The binder covers a patch of ribosomal RNA large subunit methyltransferase H from Veillonella, where an exposed strand runs between helical surfaces. The patch offers backbone hydrogen-bonding groups, nonpolar side chains and several positive charges.

Target sequence: MKFSIYCIGKLKEPYLREGVAEFVKRLQPYGGVTITELPESKLGDKPSPSDKQKALYDEGQRLLKYCNPQAFVVLLDVYGKQMSSEELAKRISELEVQGHSEMIFFIGGAFGVSEELRQRAQWKLSISPMTFTHQMVRLVLVEQLYRACKINRNEPYHW

Starting binder sequence: SPALIIRIAKSVLRFIFRRREERAEEATKKNGYYEYDEESEALDRLYDVAMRILRRAQRRARRQ

A model of the two together, with the target as the first chain:
């Protein structure tokens, strides 16, 4: 399974860059992962609700242009379905058996995700009911994808 | 003809997705991530044009 991650905005902390890069390296033997950083919509200091809605729509429209029709699309969404690391690994394996060769993971920006993107996603995945920054979500996601690869190959990592 | 236009537009879209993937793979392997740049902007503009042409041609084909 090949993983593609599309993110709104940049990682701003060196430790987050280094952590993400480590798991990107570790994923290479298992089909690899790509990470694409798309620009954030720029808003003033005190954006109106209408300004936020437009930014959200514009970001969503940009992400939708990257939805390869052949890929299985997952949206990271705090209100999505939670699952254990074992459940995630099982679902990835099931998608491989069903003939999927690519999974796309979308991580929205600070203002969340558009309704159009929510409707396009085939899964809505929640990491935790706790609120995490979109930057922390990237790190957690690449680690969990690596963990799923180790579980599926019965290799030591997941205790 | 609308059928020819549809075929050409779909071919352009396939090129766009392949090129995006190639760039993302190379940059992620080298730098840990791929950053949106001038080629990304150009591919997005080409995508918008190809999609408009595709939708228009598909509407014409349905009327025939």
């Amino acid at each position: 399974m090949k993983f593609s991650i599309y993110c709104i905005g940049k990682l701003k902390e060196p430790y987050l860059r280094e952590g993400v890069a480590e798991f990107v390296k570790r994923l290479q033997p298992y089909g690899g992962v790509t990470i694409t950083e798309l620009p954030e919509s720029k808003l003033g200091d005190k954006p109106s609700p209408s300004d936020k809605q437009k930014a959200l729509y514009d970001e969503g429209q940009r992400l939708l242009k990257y939805c390869n029709p052949q890929a299985f699309v997952v949206l990271l969404d705090v209100y999505g379905k939670q699952m254990s690391s074992e459940e995630l690994a099982k679902r990835i394996s099931e998608l491989e058996v069903q003939g999927h060769s690519e999974m796309i993971f979308f991580i929205g920006g600070a203002f969340g995700v558009s309704e159009e993107l929510r409707q396009r996603a085939q899964w809505k995945l929640s990491i935790s009911p706790m609120t995490f920054t979109h930057q922390m979500v990237r790190l957690v996601l690449v680690e969990q994808l690596y963990r799923a690869c180790k579980i599926n190959r019965n290799e030591p990592y997941h205790w | 003809s609308p059928a020819l236009i549809i075929r050409i537009a779909k071919s352009v879209l396939r090129f766009i997705f392949r090129r995006r993937e190639e760039r993302a793979e190379e940059a992620t392997k080298k730098n840990g991530y791929y950053e949106y740049d001038e080629e990304s902007e150009a591919l997005d503009r080409l995508y918008d044009v190809a999609m408009r042409i595709l939708r228009r041609a598909q509407r014409r084909a349905r009327r025939q």

The binder is a 64-residue miniprotein with two helices joined by a loop. The loop pairs with the target's strand at Ile35 and Glu37, and both helices reach the target around Lys65 and Tyr66. All structures and outcomes here are computed, not measured. Each round edits one binder residue in the working design, the best so far, and is judged against that design.

## Round 1: Phe17 to Arg

Phe17, on the binder's first helix, lies against the target's Lys65 to Pro69, where a helix gives way to a loop. Changing it to Arg is predicted to hinder binding. No reliable bound structure emerges, but a flexible, charged chain is probably a poor substitute for a flat nonpolar ring.

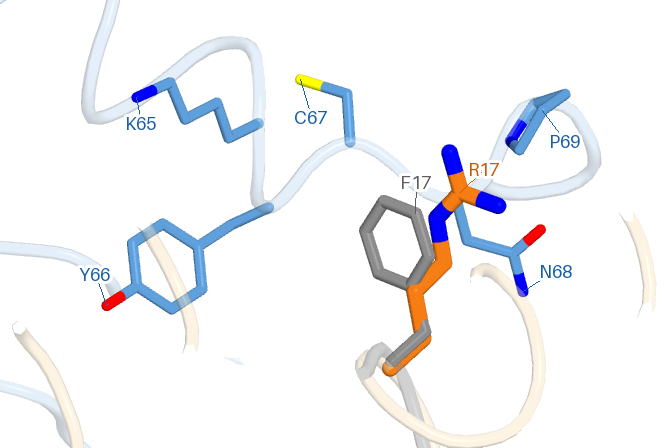
Binder Phe17 to Arg beside target Lys65 to Pro69, with the old side chain gray, the new one orange and target residues blue. In every panel, a dashed line is a polar contact in that particular model; some don't hold up in repeat predictions, and the text doesn't count them.

## Round 2: Thr28 to Ser

Thr28, on the first helix, touches target Val24 and Thr34 and hydrogen-bonds to the backbone of Ile35. Carrying Ser here, the binder is expected to attach about as firmly. Ser bonds to the backbone of target Val33 instead. Binder Tyr33 gains contact with target Leu11, while binder Glu25, Glu35 and Tyr36 lose interactions. Threonine's methyl group appears dispensable, but the working design keeps it.

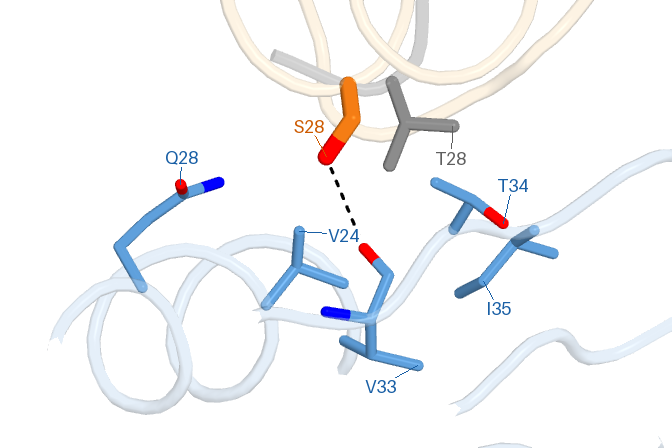
Binder Thr28 to Ser, with target Val24, Val33, Thr34 and Ile35.

## Round 3: Ala24 to Tyr

Ala24, also on the first helix, rests against target Thr34. Tyr in its place makes a much looser binder in the prediction. The complex cannot be modelled with confidence, plausibly because the ring needs more room than the helix and strand leave between them.

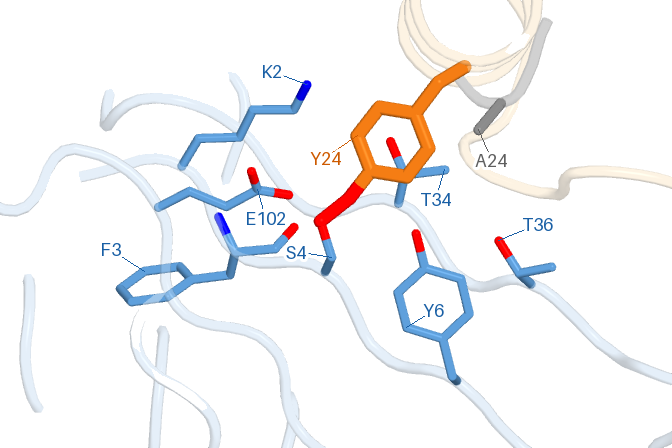
Binder Ala24 to Tyr, with target Lys2, Tyr6, Thr34 and Thr36.

## Round 4: Phe17 to Ile

Ile replaces the ring that covers target Lys65 to Pro69. For this binder, the edit hinders predicted binding, and the placement on the target becomes uncertain. Since Ile is also nonpolar, the ring's breadth and shape seem to matter as well as its hydrophobicity.

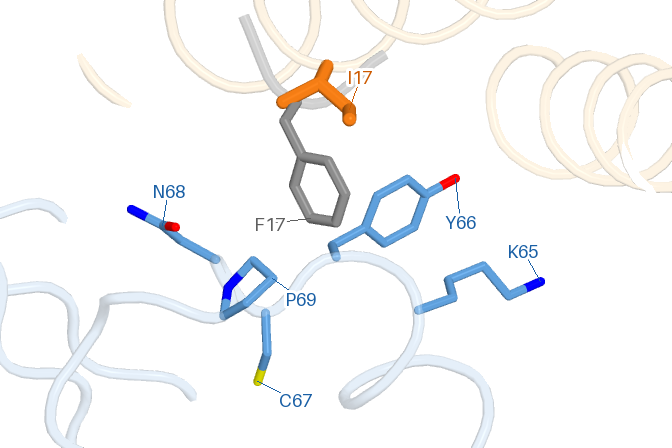
Binder Phe17 to Ile, with target Lys65 to Pro69.

## Round 5: Arg20 to Lys

Arg20, on the first helix, hydrogen-bonds to the backbone of target Lys65 and leans on Tyr66. With Lys, the binder is expected to attach less firmly. No dependable arrangement is found. Lys preserves the charge, so the loss may reflect arginine's longer reach and flat, hydrogen-bonding guanidinium group.

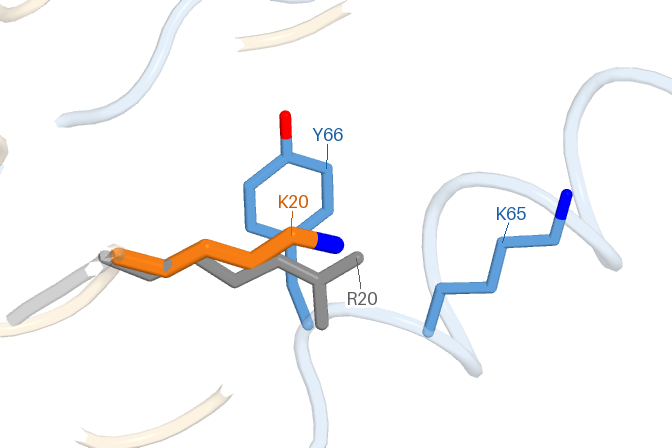
Binder Arg20 to Lys, with target Lys65 and Tyr66.

## Round 6: Ala24 to Arg

Arg takes the place of the methyl group that meets target Thr34. The predicted result is a looser binder, with no well-defined complex. Although Arg can bend, it probably crowds this close approach, as Tyr appears to.

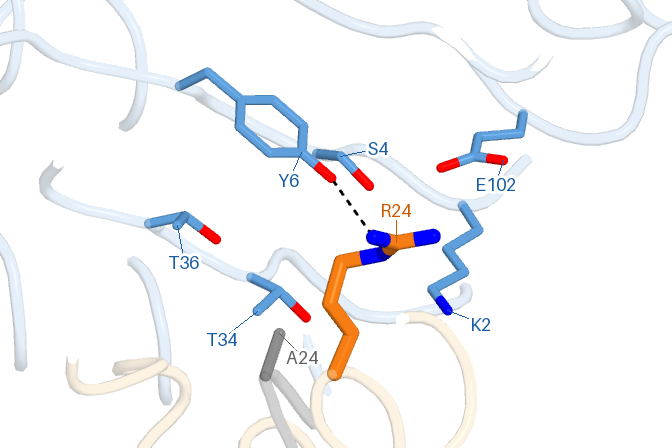
Binder Ala24 to Arg, with target Lys2, Thr34, Thr36 and Glu102.

## Round 7: Arg20 to Trp

Trp replaces the arginine that engages target Lys65 and Tyr66. The edit is computed to hinder binding, and the bound structure is unresolved. An indole offers a flat face, but it probably cannot present its hydrogen-bond donor where arginine does.

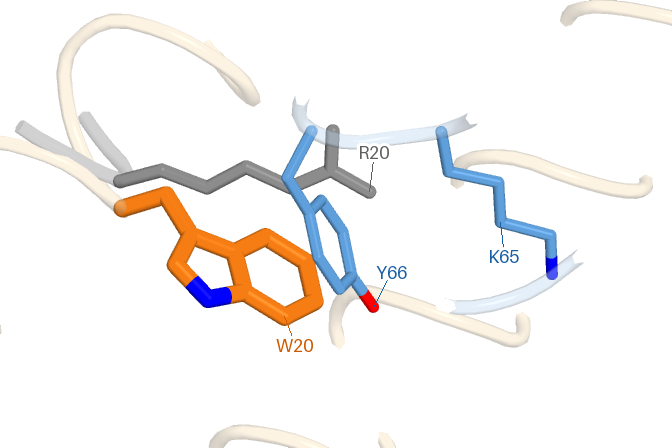
Binder Arg20 to Trp, with target Lys65 and Tyr66.

## Round 8: Glu35 to Trp

Glu35, in the binder's loop, touches target Lys10 and forms a salt bridge with it. Carrying Trp, the binder is predicted to hold with roughly equal firmness. The indole lies against target Lys10, Glu37 and Leu38, so wider packing may offset the lost charge pair. The working design retains Glu.

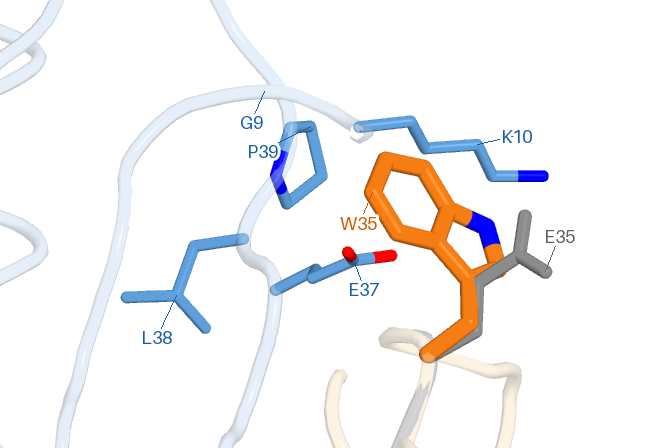
Binder Glu35 to Trp, with target Lys10, Glu37 and Leu38.

## Round 9: Asp48 to Pro

Asp48, on the second helix, forms a salt bridge with target Lys65. Pro here is expected to make a far looser binder. The model gives no trustworthy complex. Proline removes the charge and also tends to disrupt helices, and this edit cannot separate the two effects.

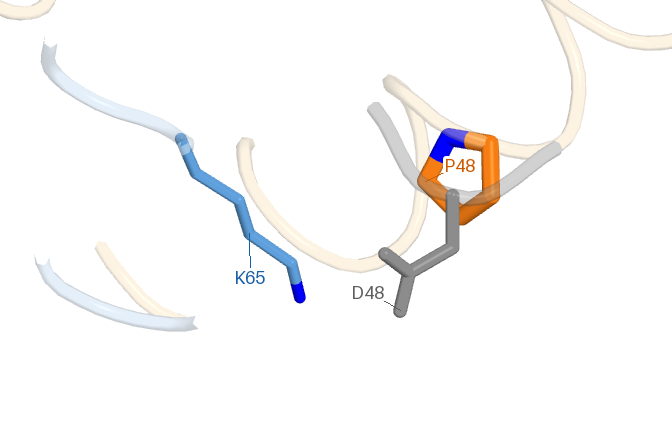
Binder Asp48 to Pro, with target Lys65.

## Round 10: Arg20 to Tyr

Tyr replaces the side chain that bonds to the target's Lys65 backbone and rests on Tyr66. For this binder, the edit severely hinders predicted binding, leaving the docking uncertain. Together with Lys and Trp, it suggests that neither charge nor a flat surface is enough alone, and that arginine suits the site by combining them.

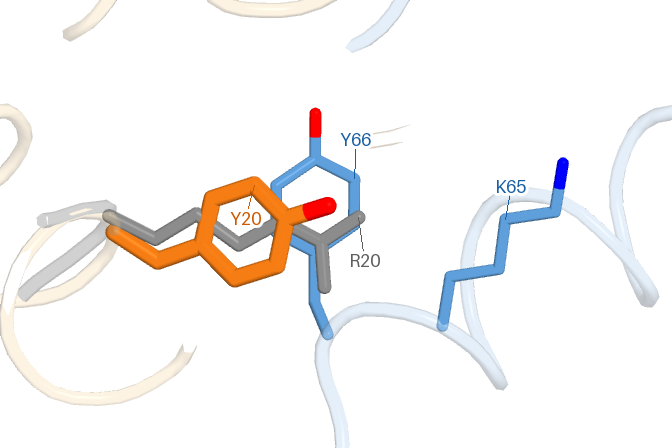
Binder Arg20 to Tyr, with target Lys65 and Tyr66.

## Round 11: Ala24 to Leu

Leu is substituted for the alanine facing target Thr34. The binder is then expected to attach less firmly, and no convincing complex forms. Aromatic, charged and aliphatic replacements all fare worse than Ala, which points to size as the shared problem.

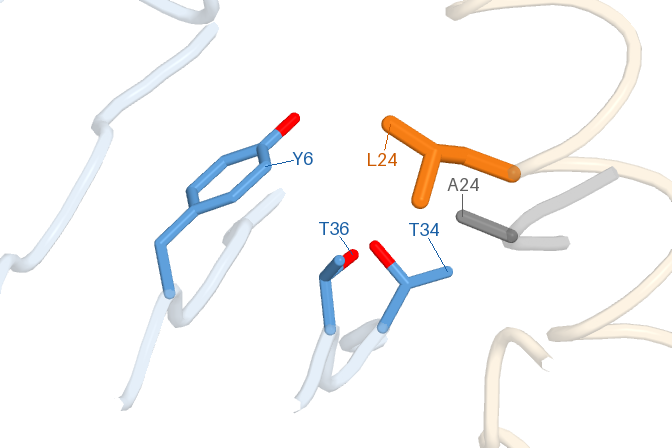
Binder Ala24 to Leu, with target Tyr6, Thr34 and Thr36.

## Round 12: Tyr33 to Phe

Tyr33, in the binder's loop, sits against target Arg17, Ile35 and Glu37. Changing it to Phe yields a tighter binder in the prediction. The ring keeps those neighbours and adds target Leu11 and Val20, although binder Glu25 and Thr28 lose some packing. Without its hydroxyl, it probably settles better among these nonpolar side chains. Phe33 enters the working design.

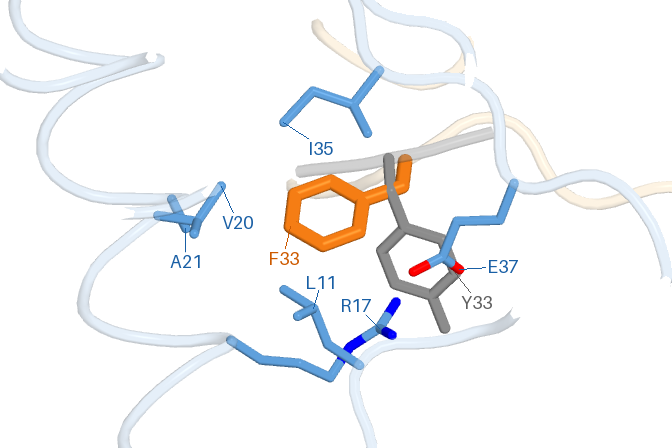
Binder Tyr33 to Phe, with target Leu11, Arg17, Val20, Ile35 and Glu37.

## Round 13: Arg14 to Lys

Arg14, on the first helix, has no lasting contact with the target. The change to Lys is predicted to be essentially binding-neutral. Lys makes no stable contact either, as might be expected of a conservative edit outside the interface. Arg14 stays.

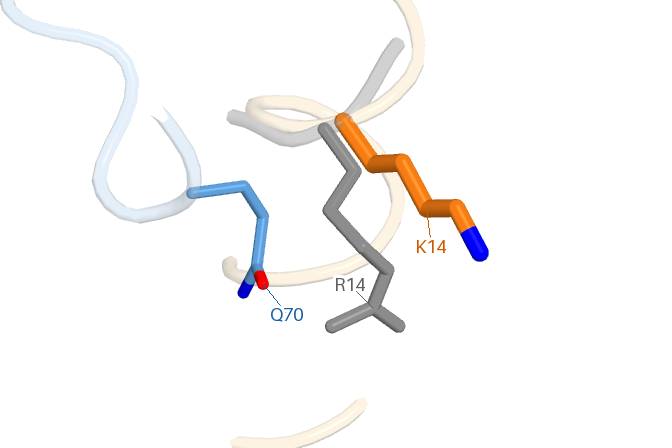
Binder Arg14 to Lys, with target Gln70.

## Round 14: Phe33 to Trp

Binder Phe33 occupies the site formed by target Leu11, Arg17, Val20, Ile35 and Glu37. Carrying Trp, the binder is expected to attach with much the same firmness. The larger ring keeps these contacts, reaches target Ala21 and hydrogen-bonds to Glu37. The site seems to have room for it, but the added contacts bring no clear gain, and Phe remains.

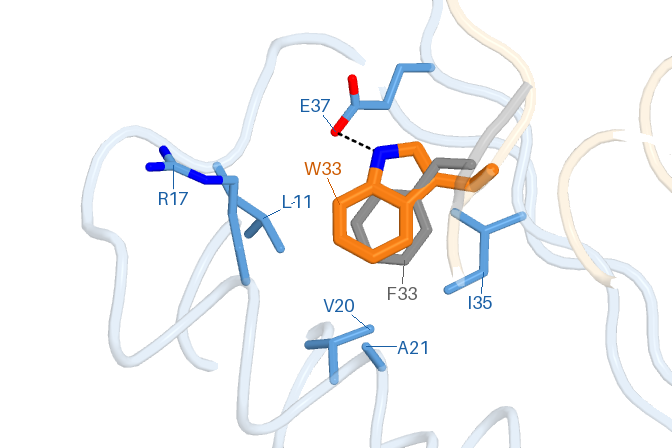
Binder Phe33 to Trp, with target Leu11, Arg17, Val20, Ala21, Ile35 and Glu37.

## Round 15: Phe17 to Ser

In the working design, Phe17 covers target Tyr66 to Pro69. Ser here is predicted to make a much looser binder, whose position cannot be established. So small and polar a residue probably leaves the patch uncovered, which agrees with the need for a broad ring inferred from Arg and Ile.

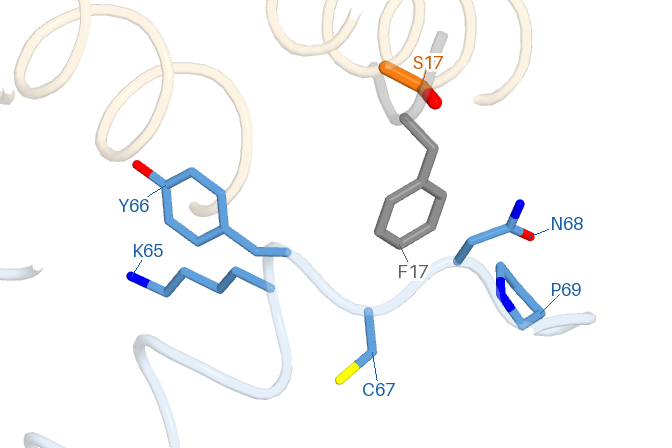
Binder Phe17 to Ser, with target Lys65 to Pro69.

## Round 16: Tyr34 to Gly

Binder Tyr34 forms backbone hydrogen bonds with target Ile35 and Glu37, and also touches Thr36. For this binder, changing it to Gly greatly helps predicted binding. The backbone bonds survive and the Thr36 contact goes. Further along, binder Tyr36 now meets target Arg62, and binder Asp44 forms a salt bridge with that same arginine. Less bulk and a freer backbone may let the loop and second helix seat more closely. Gly34 joins Phe33 in the working design.

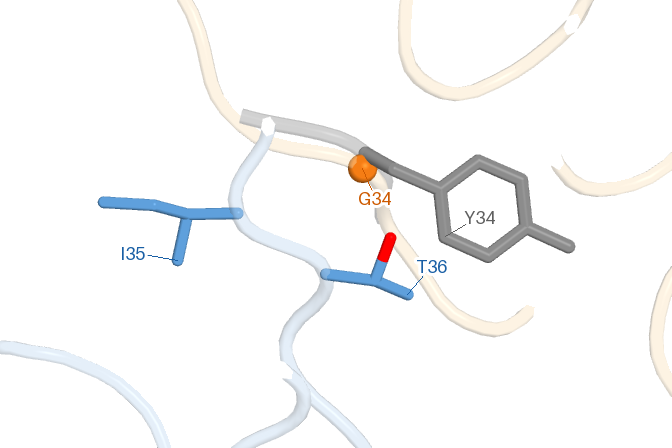
Binder Tyr34 to Gly, with target Ile35 and Thr36.

## Round 17: Phe33 to Glu

Glu replaces the ring nestled among target Leu11, Arg17, Val20, Ile35 and Glu37. With this edit, the binder is expected to attach far less firmly. Glu only grazes target Thr34 and Ile35, and binder Tyr36 and Asp44 both lose target Arg62. A carboxylate probably suits neither the nonpolar site that accepts aromatic rings nor the nearby charge of target Glu37.

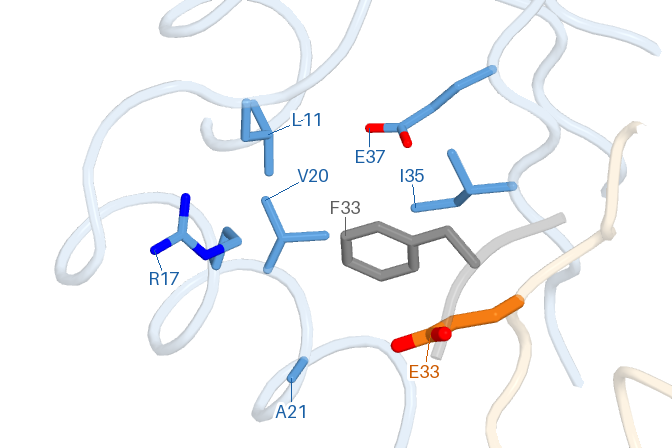
Binder Phe33 to Glu, with target Leu11, Arg17, Val20, Ile35 and Glu37.

## Round 18: Tyr47 to Ala

Tyr47, on the second helix, lies against target Lys65. Ala in its place makes a far looser binder in the prediction, with no reliable bound structure. The ring may cradle the lysine's hydrocarbon chain, support the binder's own fold, or both.

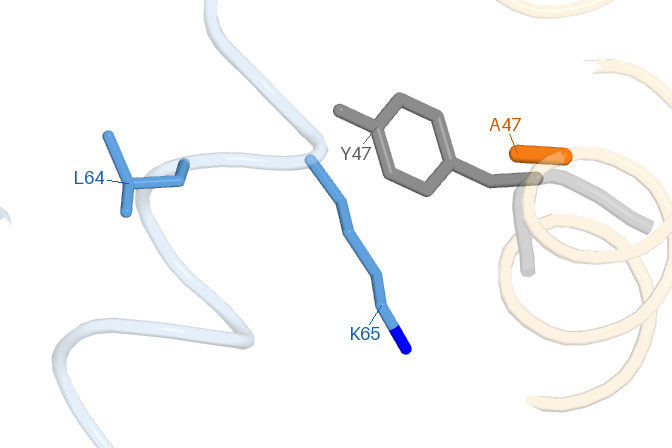
Binder Tyr47 to Ala, with target Leu64 and Lys65.

## What the target asks of a binder

The best design carries Tyr33 to Phe and Tyr34 to Gly. It has a confidently modelled interface and is predicted to bind far better than the starting design.

Final binder sequence: SPALIIRIAKSVLRFIFRRREERAEEATKKNGFGEYDEESEALDRLYDVAMRILRRAQRRARRQ

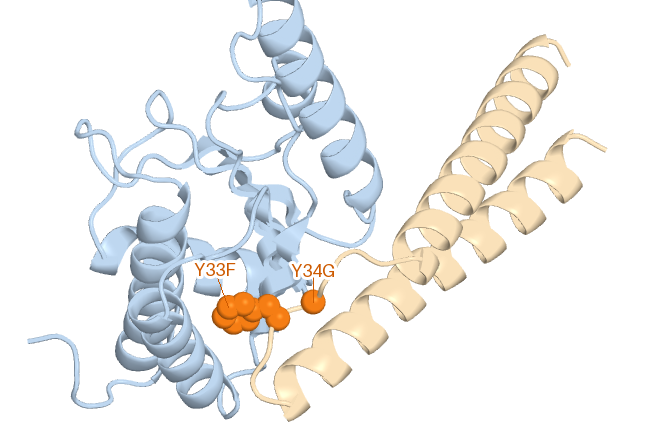
The final complex, with the target pale blue, the binder pale orange and the side chains that differ from the start as orange spheres.

In the binder's loop, the predictions favor Phe at position 33, or about equally Trp, to fill the site around target Leu11, Val20 and Ile35. They favor Gly over Tyr at position 34, where the backbone pairs with the target's strand.

On the helices, they favor Phe17 over the target's Tyr66 to Pro69, Arg20 at the backbone of target Lys65, a small Ala24 against target Thr34, and Tyr47 along target Lys65. Acidic binder residues complement the target's positive charges: Glu21 and Glu25 pair with Lys2, Asp44 with Arg62, and Asp48 with Lys65, though no edit isolates the value of these bridges. Binder positions 14, 28 and 35 tolerate the substitutions tried.

The predictions argue against bulk at binder position 24, a negative charge at 33, proline at 48, loss of the rings at 17 and 47, and replacing Arg20, even with Lys.